The target was the carbon storage regulator from Zooshikella: MLELIVGVNKSVVIGHDVVITYIGCKLINSRKSFTFHASKNGNFYDLFSVRYGERQALFGVTMFVVRKTKSDIVCWQNATGQISIGFDAPKNIEINREEIYTKKYGKKVA

The starting binder was a 114-residue nanobody: QVQLQESGGGLVQAGGSLRLSCAASGSGLRVYLMGWYRQAPGKQREFVAISVNGREYYAGSVKGRFTISRDNAKNTVYLQMNSLEPEDTAVYYCNVYANYGEYWGQGTQVTVSA

A model of the two together, with the target as the first chain:
């Protein structure tokens, strides 16, 4: 299991063609929900929200938001905060923050 | 509190063009995602286009005909709609995700006549 610290409006690359962007956090039915945008091969795939510990399957990878401390994210009041995203993925699938991907491969993801 | 001002809708003949705009305003506002959805009568609201983290994404049915653009200094998003078809007839909604949460415009009617 891999954990990455990701700020609002920052992206994670899964493999070479999936981009996940953390959009922010809102309350849905009094529960914190974390909203993400996902693309594949440069095309819109989904705009979705997950609660802490909810598992989202994406192209053979499972992602979830890890709770580090209770109430460490205050939605809409401190939307610039960072979250920890956990990934459960096969060993042959690389997962990198976008800035690391770009540095590693010399180009932005397609 | 965030206010959204939508404009640019109306009636147009098939093959024509319209440009929608949506301006977000509010004290200390930081906008992360801006986009457009639409809802035709009797249908679910559907994705049209979004602008996020310097990237633009489109629904397959509008790709090549619609262009989303953004003026970050004005917190304004635009949707240029070309080669309009009767199937594009819908209420178009601006969607904004910002530091205060998620916001939706009131909607603007676009009607494309044959």
């Amino acid at each position: 299991m891999l954990e990455l610290i990701v700020g609002v409006n920052k992206s994670v690359v899964i493999g070479h063609d999936v981009v996940i962007t953390y959009i922010g956090c809102k309350l849905i039915n009094s529960r914190k929900s974390f909203t993400f945008h996902a693309s594949k091969n440069g095309n819109f795939y989904d705009l979705f929200s997950v609660r802490y510990g909810e598992r989202q399957a994406l192209f053979g990878v499972t992602m979830f938001v890890v709770r580090k401390t209770k109430s460490d994210i205050v939605c809409w009041q401190n939307a610039t905060g960072q979250i920890s995203i956990g990934f459960d993925a096969p060993k042959n699938i690389e997962i990198n923050r976008e800035e690391i991907y770009t540095k590693k491969y010399g180009k932005k993801v397609a | 509190q965030v206010q959204l001002q939508e404009s640019g809708g109306g009636l147009v003949q098939a093959g024509g063009s319209l440009r929608l705009s949506c301006a977000a305003s509010g004290s200390g506002l930081r906008v992360y995602l801006m986009g457009w959805y639409r809802q035709a009568p009797g249908k679910q609201r559907e994705f049209v286009a979004i602008s996020v983290n310097g990237r633009e994404y489109y629904a397959g049915s509008v790709k090549g005909r619609f262009t989303i653009s953004r003026d970050n200094a004005k917190n304004t998003v635009y949707l240029q709609m070309n080669s309009l078809e009767p199937e594009d007839t819908a209420v178009y909604y601006c969607n904004v995700y910002a530091n205060y949460g998620e916001y939706w415009g009131q909607g603007t009617q676009v009607t494309v006549s044959a």

The site lay mostly on the target's strands, including Ile23, Lys26, His37, Ser39 and Phe44, and extended to loop residues such as Val8 and to Glu98 in a helix. The nanobody met it with all three CDR loops and some framework. Numbering runs sequentially along each chain, with no antibody scheme. All structures and outcomes here are model predictions, untested by experiment. Each trial was compared with the reference, the best design up to that point.

## Trial 1: Tyr32Asp

The binder's Tyr32, in CDR1, lay against target Val8, Asn9 and Ala79. Swapping it for aspartate gave a large predicted loss. No reliable complex emerged, probably because a short, charged side chain was a poor cover for this partly nonpolar patch.

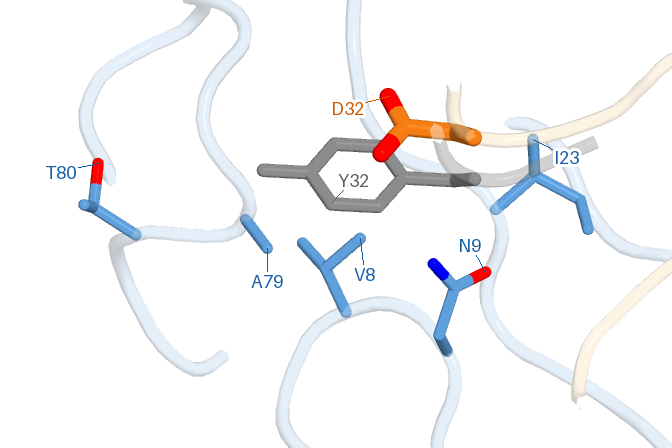
Tyr32Asp near target Val8, Asn9, Ile23, Ala79 and Thr80, with the old side chain gray, the new one orange and target residues blue. In every panel, a dashed line is a polar contact in that particular model; the discussion ignores those that don't recur across predictions.

## Trial 2: Tyr57Lys

In CDR2, Tyr57 spread across target His37, Ser39, Gly42, Asn43 and Phe44 and hydrogen-bonded to Ser39. Lysine here underperformed in silico, and the binder could not be placed with confidence. A slender, flexible chain may have been unable to replace the ring's broad contact.

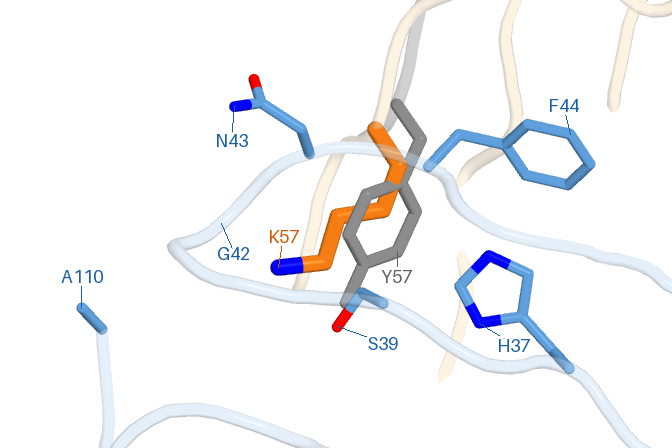
Tyr57Lys with target His37, Ser39, Gly42, Asn43, Phe44 and Ala110.

## Trial 3: Glu102Asp

Glu102, in CDR3, formed a salt bridge with target Lys26. Shortening it to aspartate was predicted to be helpful, and this design became the reference. The bridge survived, and binder Arg55 gained a hydrogen bond to the backbone of target Val109. The shorter acid may have paired with the lysine at less cost in flexibility, though the contacts did not establish that.

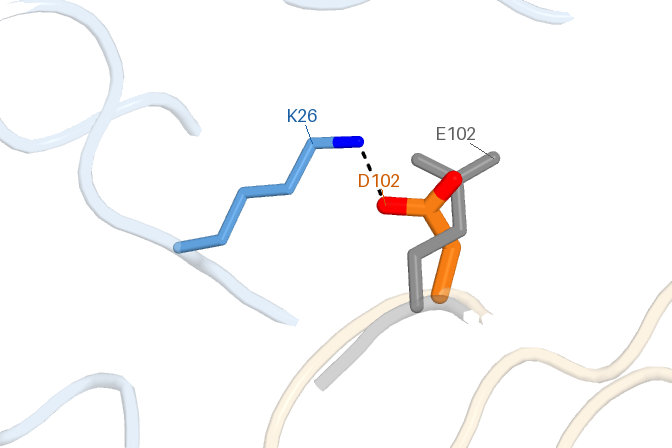
Glu102Asp with target Lys26.

## Trial 4: Tyr32Asp

This swap was repeated on the new reference, where Tyr32 touched target Val8 and Asn9 and hydrogen-bonded to the backbone of Ala79. Again it was predicted to be very harmful. The binding mode was left uncertain, suggesting that Asp102 could not compensate for an acid on this patch.

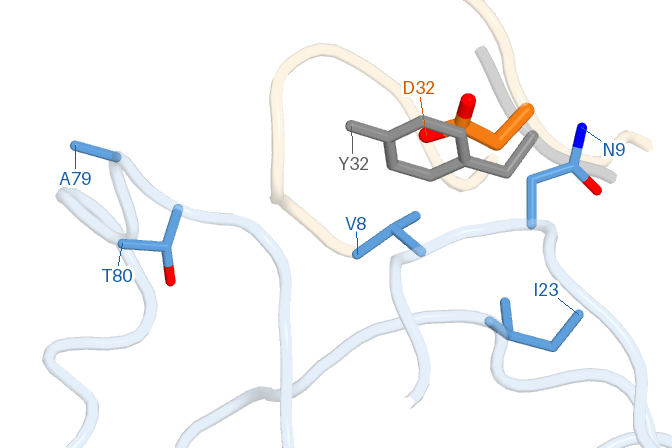
Tyr32Asp beside target Val8, Asn9, Ile23, Ala79 and Thr80.

## Trial 5: Tyr57Phe

Phenylalanine removed only the hydroxyl of Tyr57, which bonded to target Ser39 while the ring covered the surface from His37 to Phe44. The swap was predicted to be harmless but no improvement, so the reference stayed. Phe57 kept all the packing without the hydrogen bond, which implied that the bond was dispensable.

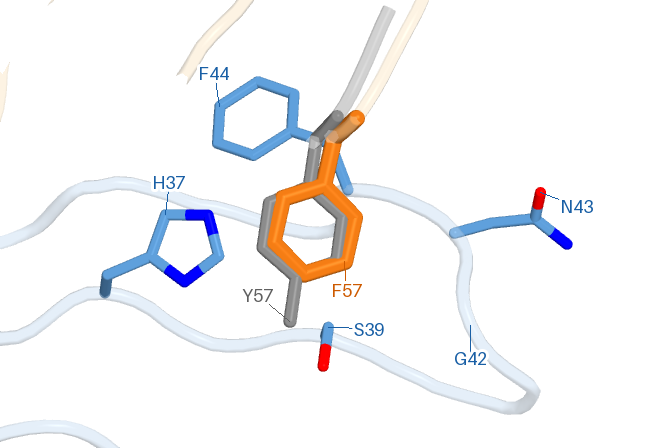
Tyr57Phe with target His37, Ser39, Gly42, Asn43 and Phe44.

## Trial 6: Leu33Glu

Leu33, in CDR1, rested on target Ile23. With glutamate in its place, the design underperformed in silico. The binder adopted a different pose, with Glu33 lying against target Lys26 and forming a salt bridge to it. That ion pair apparently did not make up for losing the nonpolar contact and the original arrangement.

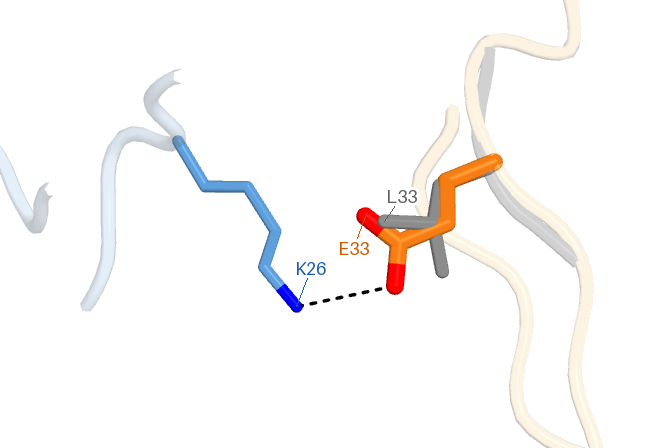
Leu33Glu with target Lys26, the old binder laid onto the new pose.

## Trial 7: Leu33Phe

Phenylalanine put a larger hydrophobic group where Leu33 met target Ile23. The predicted loss was large, and no trustworthy pose was found. The rigid ring may not have fitted the space that leucine occupied.

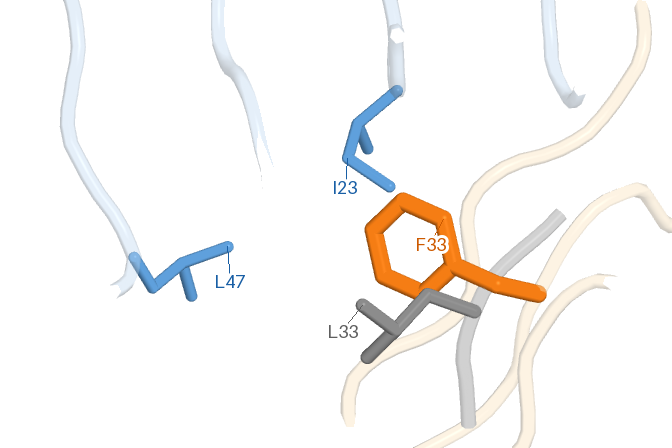
Leu33Phe near target Ile23 and Leu47.

## Trial 8: Leu33Ile

Isoleucine kept the size and nonpolar character of Leu33, the partner of target Ile23, but moved the branch closer to the backbone. It underperformed badly in silico, also without a dependable docking. Taken with glutamate and phenylalanine, this suggested that the position needed leucine's particular shape as well as its hydrophobicity.

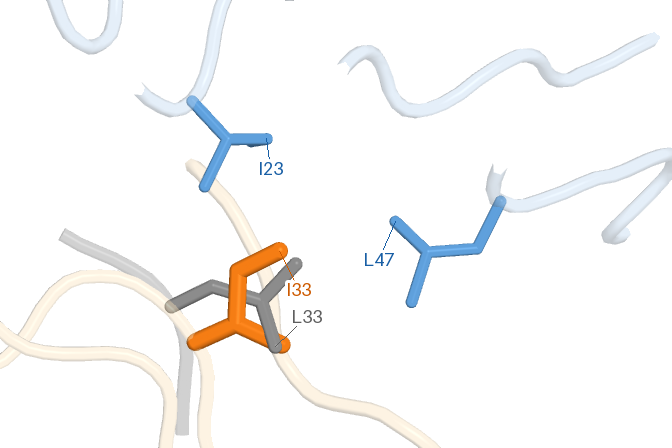
Leu33Ile near target Ile23 and Leu47.

## Trial 9: Tyr97Trp

Tyr97, in CDR3, sat against target Ile23, Thr35 and Leu47. Enlarging it to tryptophan was predicted to be harmful. The indole touched the same residues, but binder Val52 lost contact with target Thr21, and binder Arg55 no longer lay near the like charge of target Lys108. The extra bulk may have nudged the binder without finding any new partner.

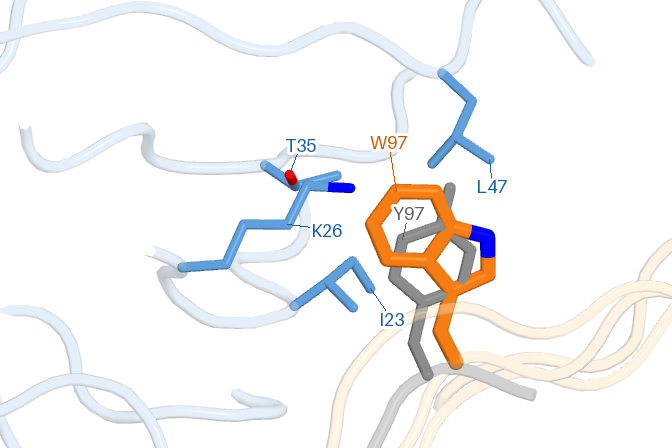
Tyr97Trp with target Ile23, Lys26, Thr35 and Leu47.

## Trial 10: Ile50Asp

Ile50, in CDR2, made nonpolar contact with target His37 and Phe44. The aspartate version outperformed the reference in silico and replaced it. Asp50 gave up Phe44 but hydrogen-bonded to His37, which binder Leu33 now also touched, while binder Arg55 lost its bond to target Val109. An imidazole can donate a hydrogen bond to a carboxylate, and that pairing plausibly contributed.

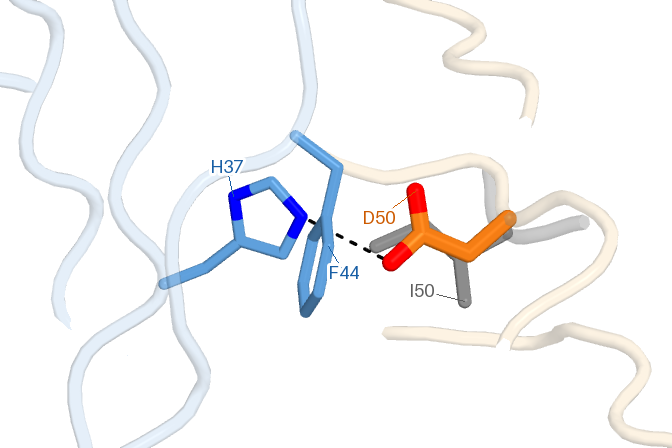
Ile50Asp with target His37 and Phe44.

## Trial 11: Arg55Tyr

Arg55, in CDR2, was salt-bridged to target Glu98. Tyrosine was predicted to be neutral and was not carried forward. Tyr55 hydrogen-bonded to Glu98 and lay against target Val19, Glu98 and Lys108, so added packing seemed to offset the lost ion pair.

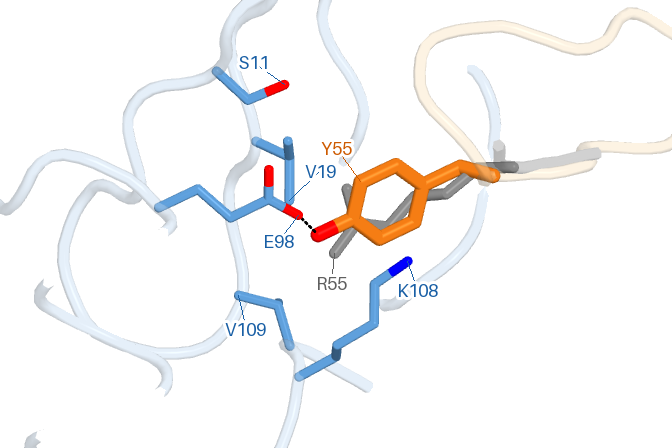
Arg55Tyr with target Ser11, Val19, Glu98, Lys108 and Val109.

## Trial 12: Tyr32Ile

By this point the binder's Tyr32 contacted target Val8, Asn9 and Ile23. Isoleucine brought a predicted gain, making this design the reference. Ile32 kept the same partners; elsewhere, binder Arg55 recovered its bond to the backbone of target Val109, and binder Val52 left target Thr21. A compact aliphatic group probably nested against valine and isoleucine better than the ring, and without the cost of aspartate's charge.

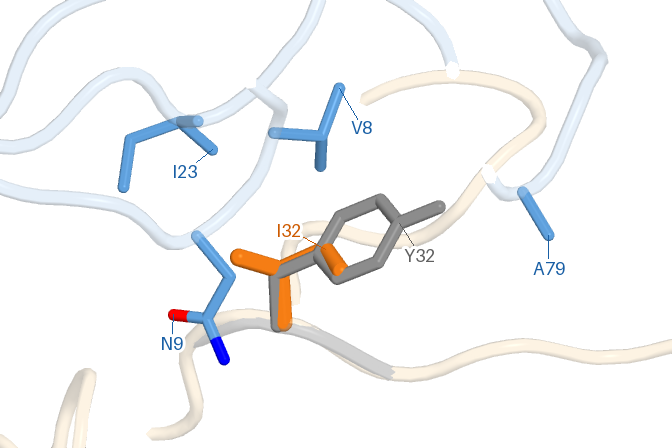
Tyr32Ile with target Val8, Asn9, Ile23 and Ala79.

## Trial 13: Asp50Glu

Asp50 touched and hydrogen-bonded to target His37. Lengthening it to glutamate produced a predicted loss. Glu50 kept the bond and reached target Phe44, but binder Leu33 came away from target Ile23. Fitting the longer acid may have disturbed that sensitive contact.

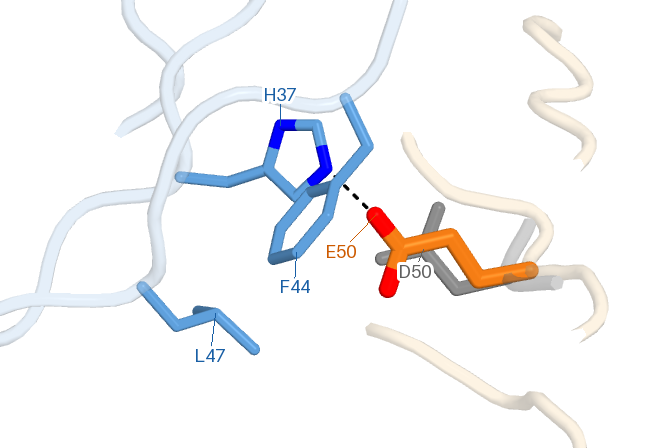
Asp50Glu with target His37, Phe44 and Leu47.

## Trial 14: Tyr57Arg

Arginine replaced Tyr57, which still covered target His37, Ser39, Gly42, Asn43 and Phe44 and bonded to Ser39. The design drew level in silico, leaving the reference unchanged. Arg57 kept these contacts except His37 and added a hydrogen bond to the backbone of target Ala110. Binder Arg55 picked up target Val19, while binder Leu33 lost target Ile23, evidently a tolerable loss here. The flat guanidinium may have stood in for a ring as lysine could not, so positive charge alone was unlikely to explain lysine's result.

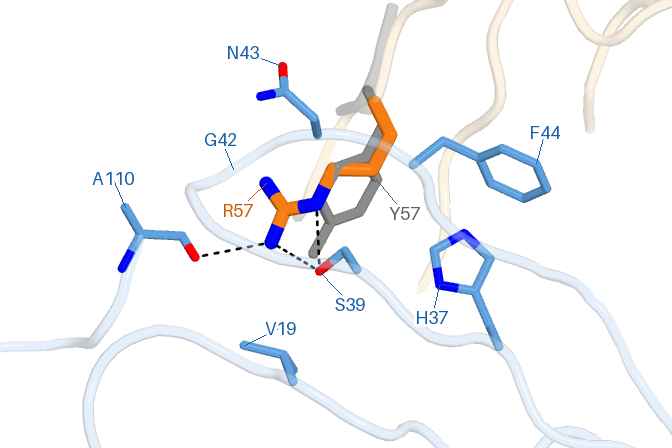
Tyr57Arg with target Val19, His37, Ser39, Gly42, Asn43, Phe44 and Ala110.

## Trial 15: Asp50Ile

This swap returned Asp50, the hydrogen-bonding partner of target His37, to the original isoleucine, now with Ile32 present. It was predicted to be harmless, though not better, and Asp50 was retained. Ile50 leaned on target His37 and Phe44 again, and binder Arg55 touched target Val19. Aspartate's earlier advantage therefore seemed to depend on context, with packing now serving about as well as the hydrogen bond.

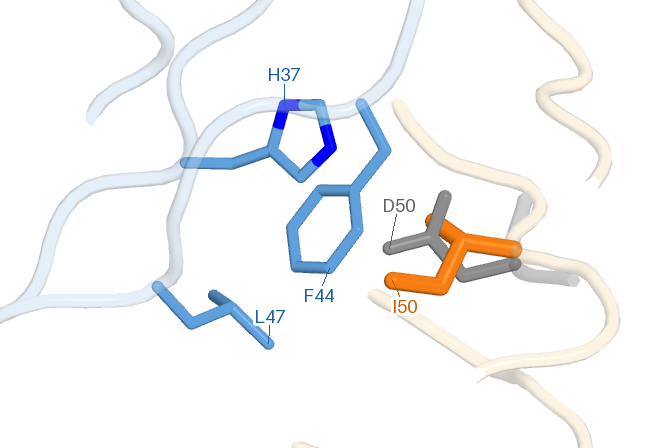
Asp50Ile with target His37, Phe44 and Leu47.

## Trial 16: Tyr100Asp

The binder's Tyr100, in CDR3, only grazed target Trp76. Aspartate made no appreciable predicted difference and was not kept. It too merely brushed Trp76, so the position was probably too peripheral for its chemistry to matter much.

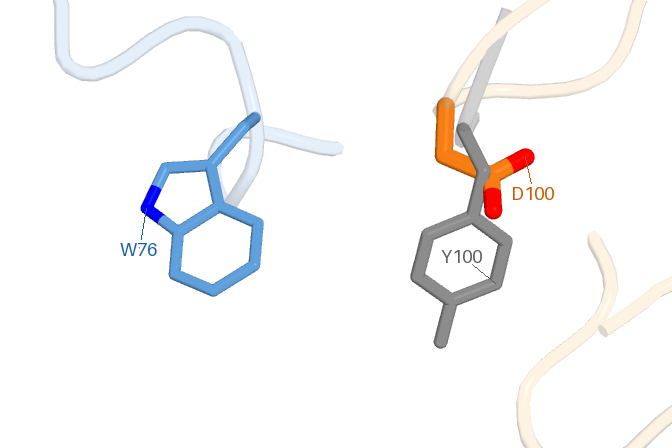
Tyr100Asp with target Trp76.

## The final design

The best design was the reference from trial 12, carrying Tyr32Ile + Ile50Asp + Glu102Asp. It far outperformed the starting nanobody in silico, and its interface was predicted with confidence.

Its sequence was: QVQLQESGGGLVQAGGSLRLSCAASGSGLRVILMGWYRQAPGKQREFVADSVNGREYYAGSVKGRFTISRDNAKNTVYLQMNSLEPEDTAVYYCNVYANYGDYWGQGTQVTVSA

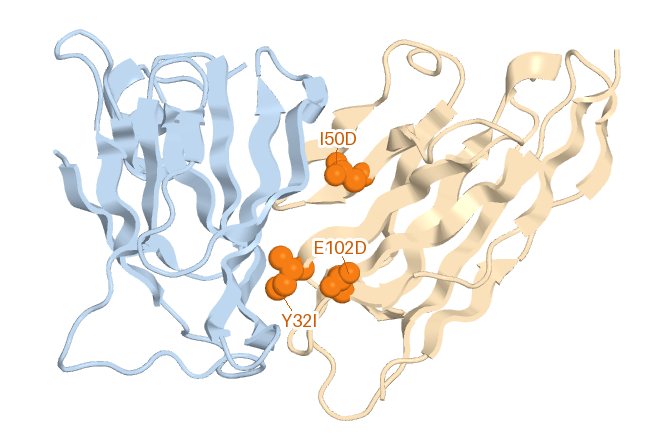
The whole final complex, with the target pale blue, the binder pale orange and the side chains that differ from the start as orange spheres.

## What this target wants

The predictions favored closely fitted nonpolar side chains around target Val8 and Ile23. Isoleucine was the best residue tried at binder position 32, leucine was preferred at 33 even over its isomer, and tyrosine at 97 suited target Ile23, Thr35 and Leu47 better than tryptophan.

Around target His37 and Phe44, they favored a flat group at binder position 57, whether tyrosine, phenylalanine or arginine, and a compact residue at 50, where aspartate and isoleucine ended up comparable. Target Lys26 was best served by the shorter acid at binder position 102, and target Glu98 by a hydrogen-bond donor at 55, either arginine or tyrosine. Binder Phe47, Val52, Asn53 and Lys63 also made contacts but were never varied, while position 100 appeared to contribute little.

The choices to avoid, by these predictions, were an acid at binder position 32 or 33, altered shape at 33, extra bulk at 97, the longer acid at 50 and lysine at 57. A new salt bridge or a wider contact did not by itself bring a predicted gain; how the side chain fitted seemed to matter more.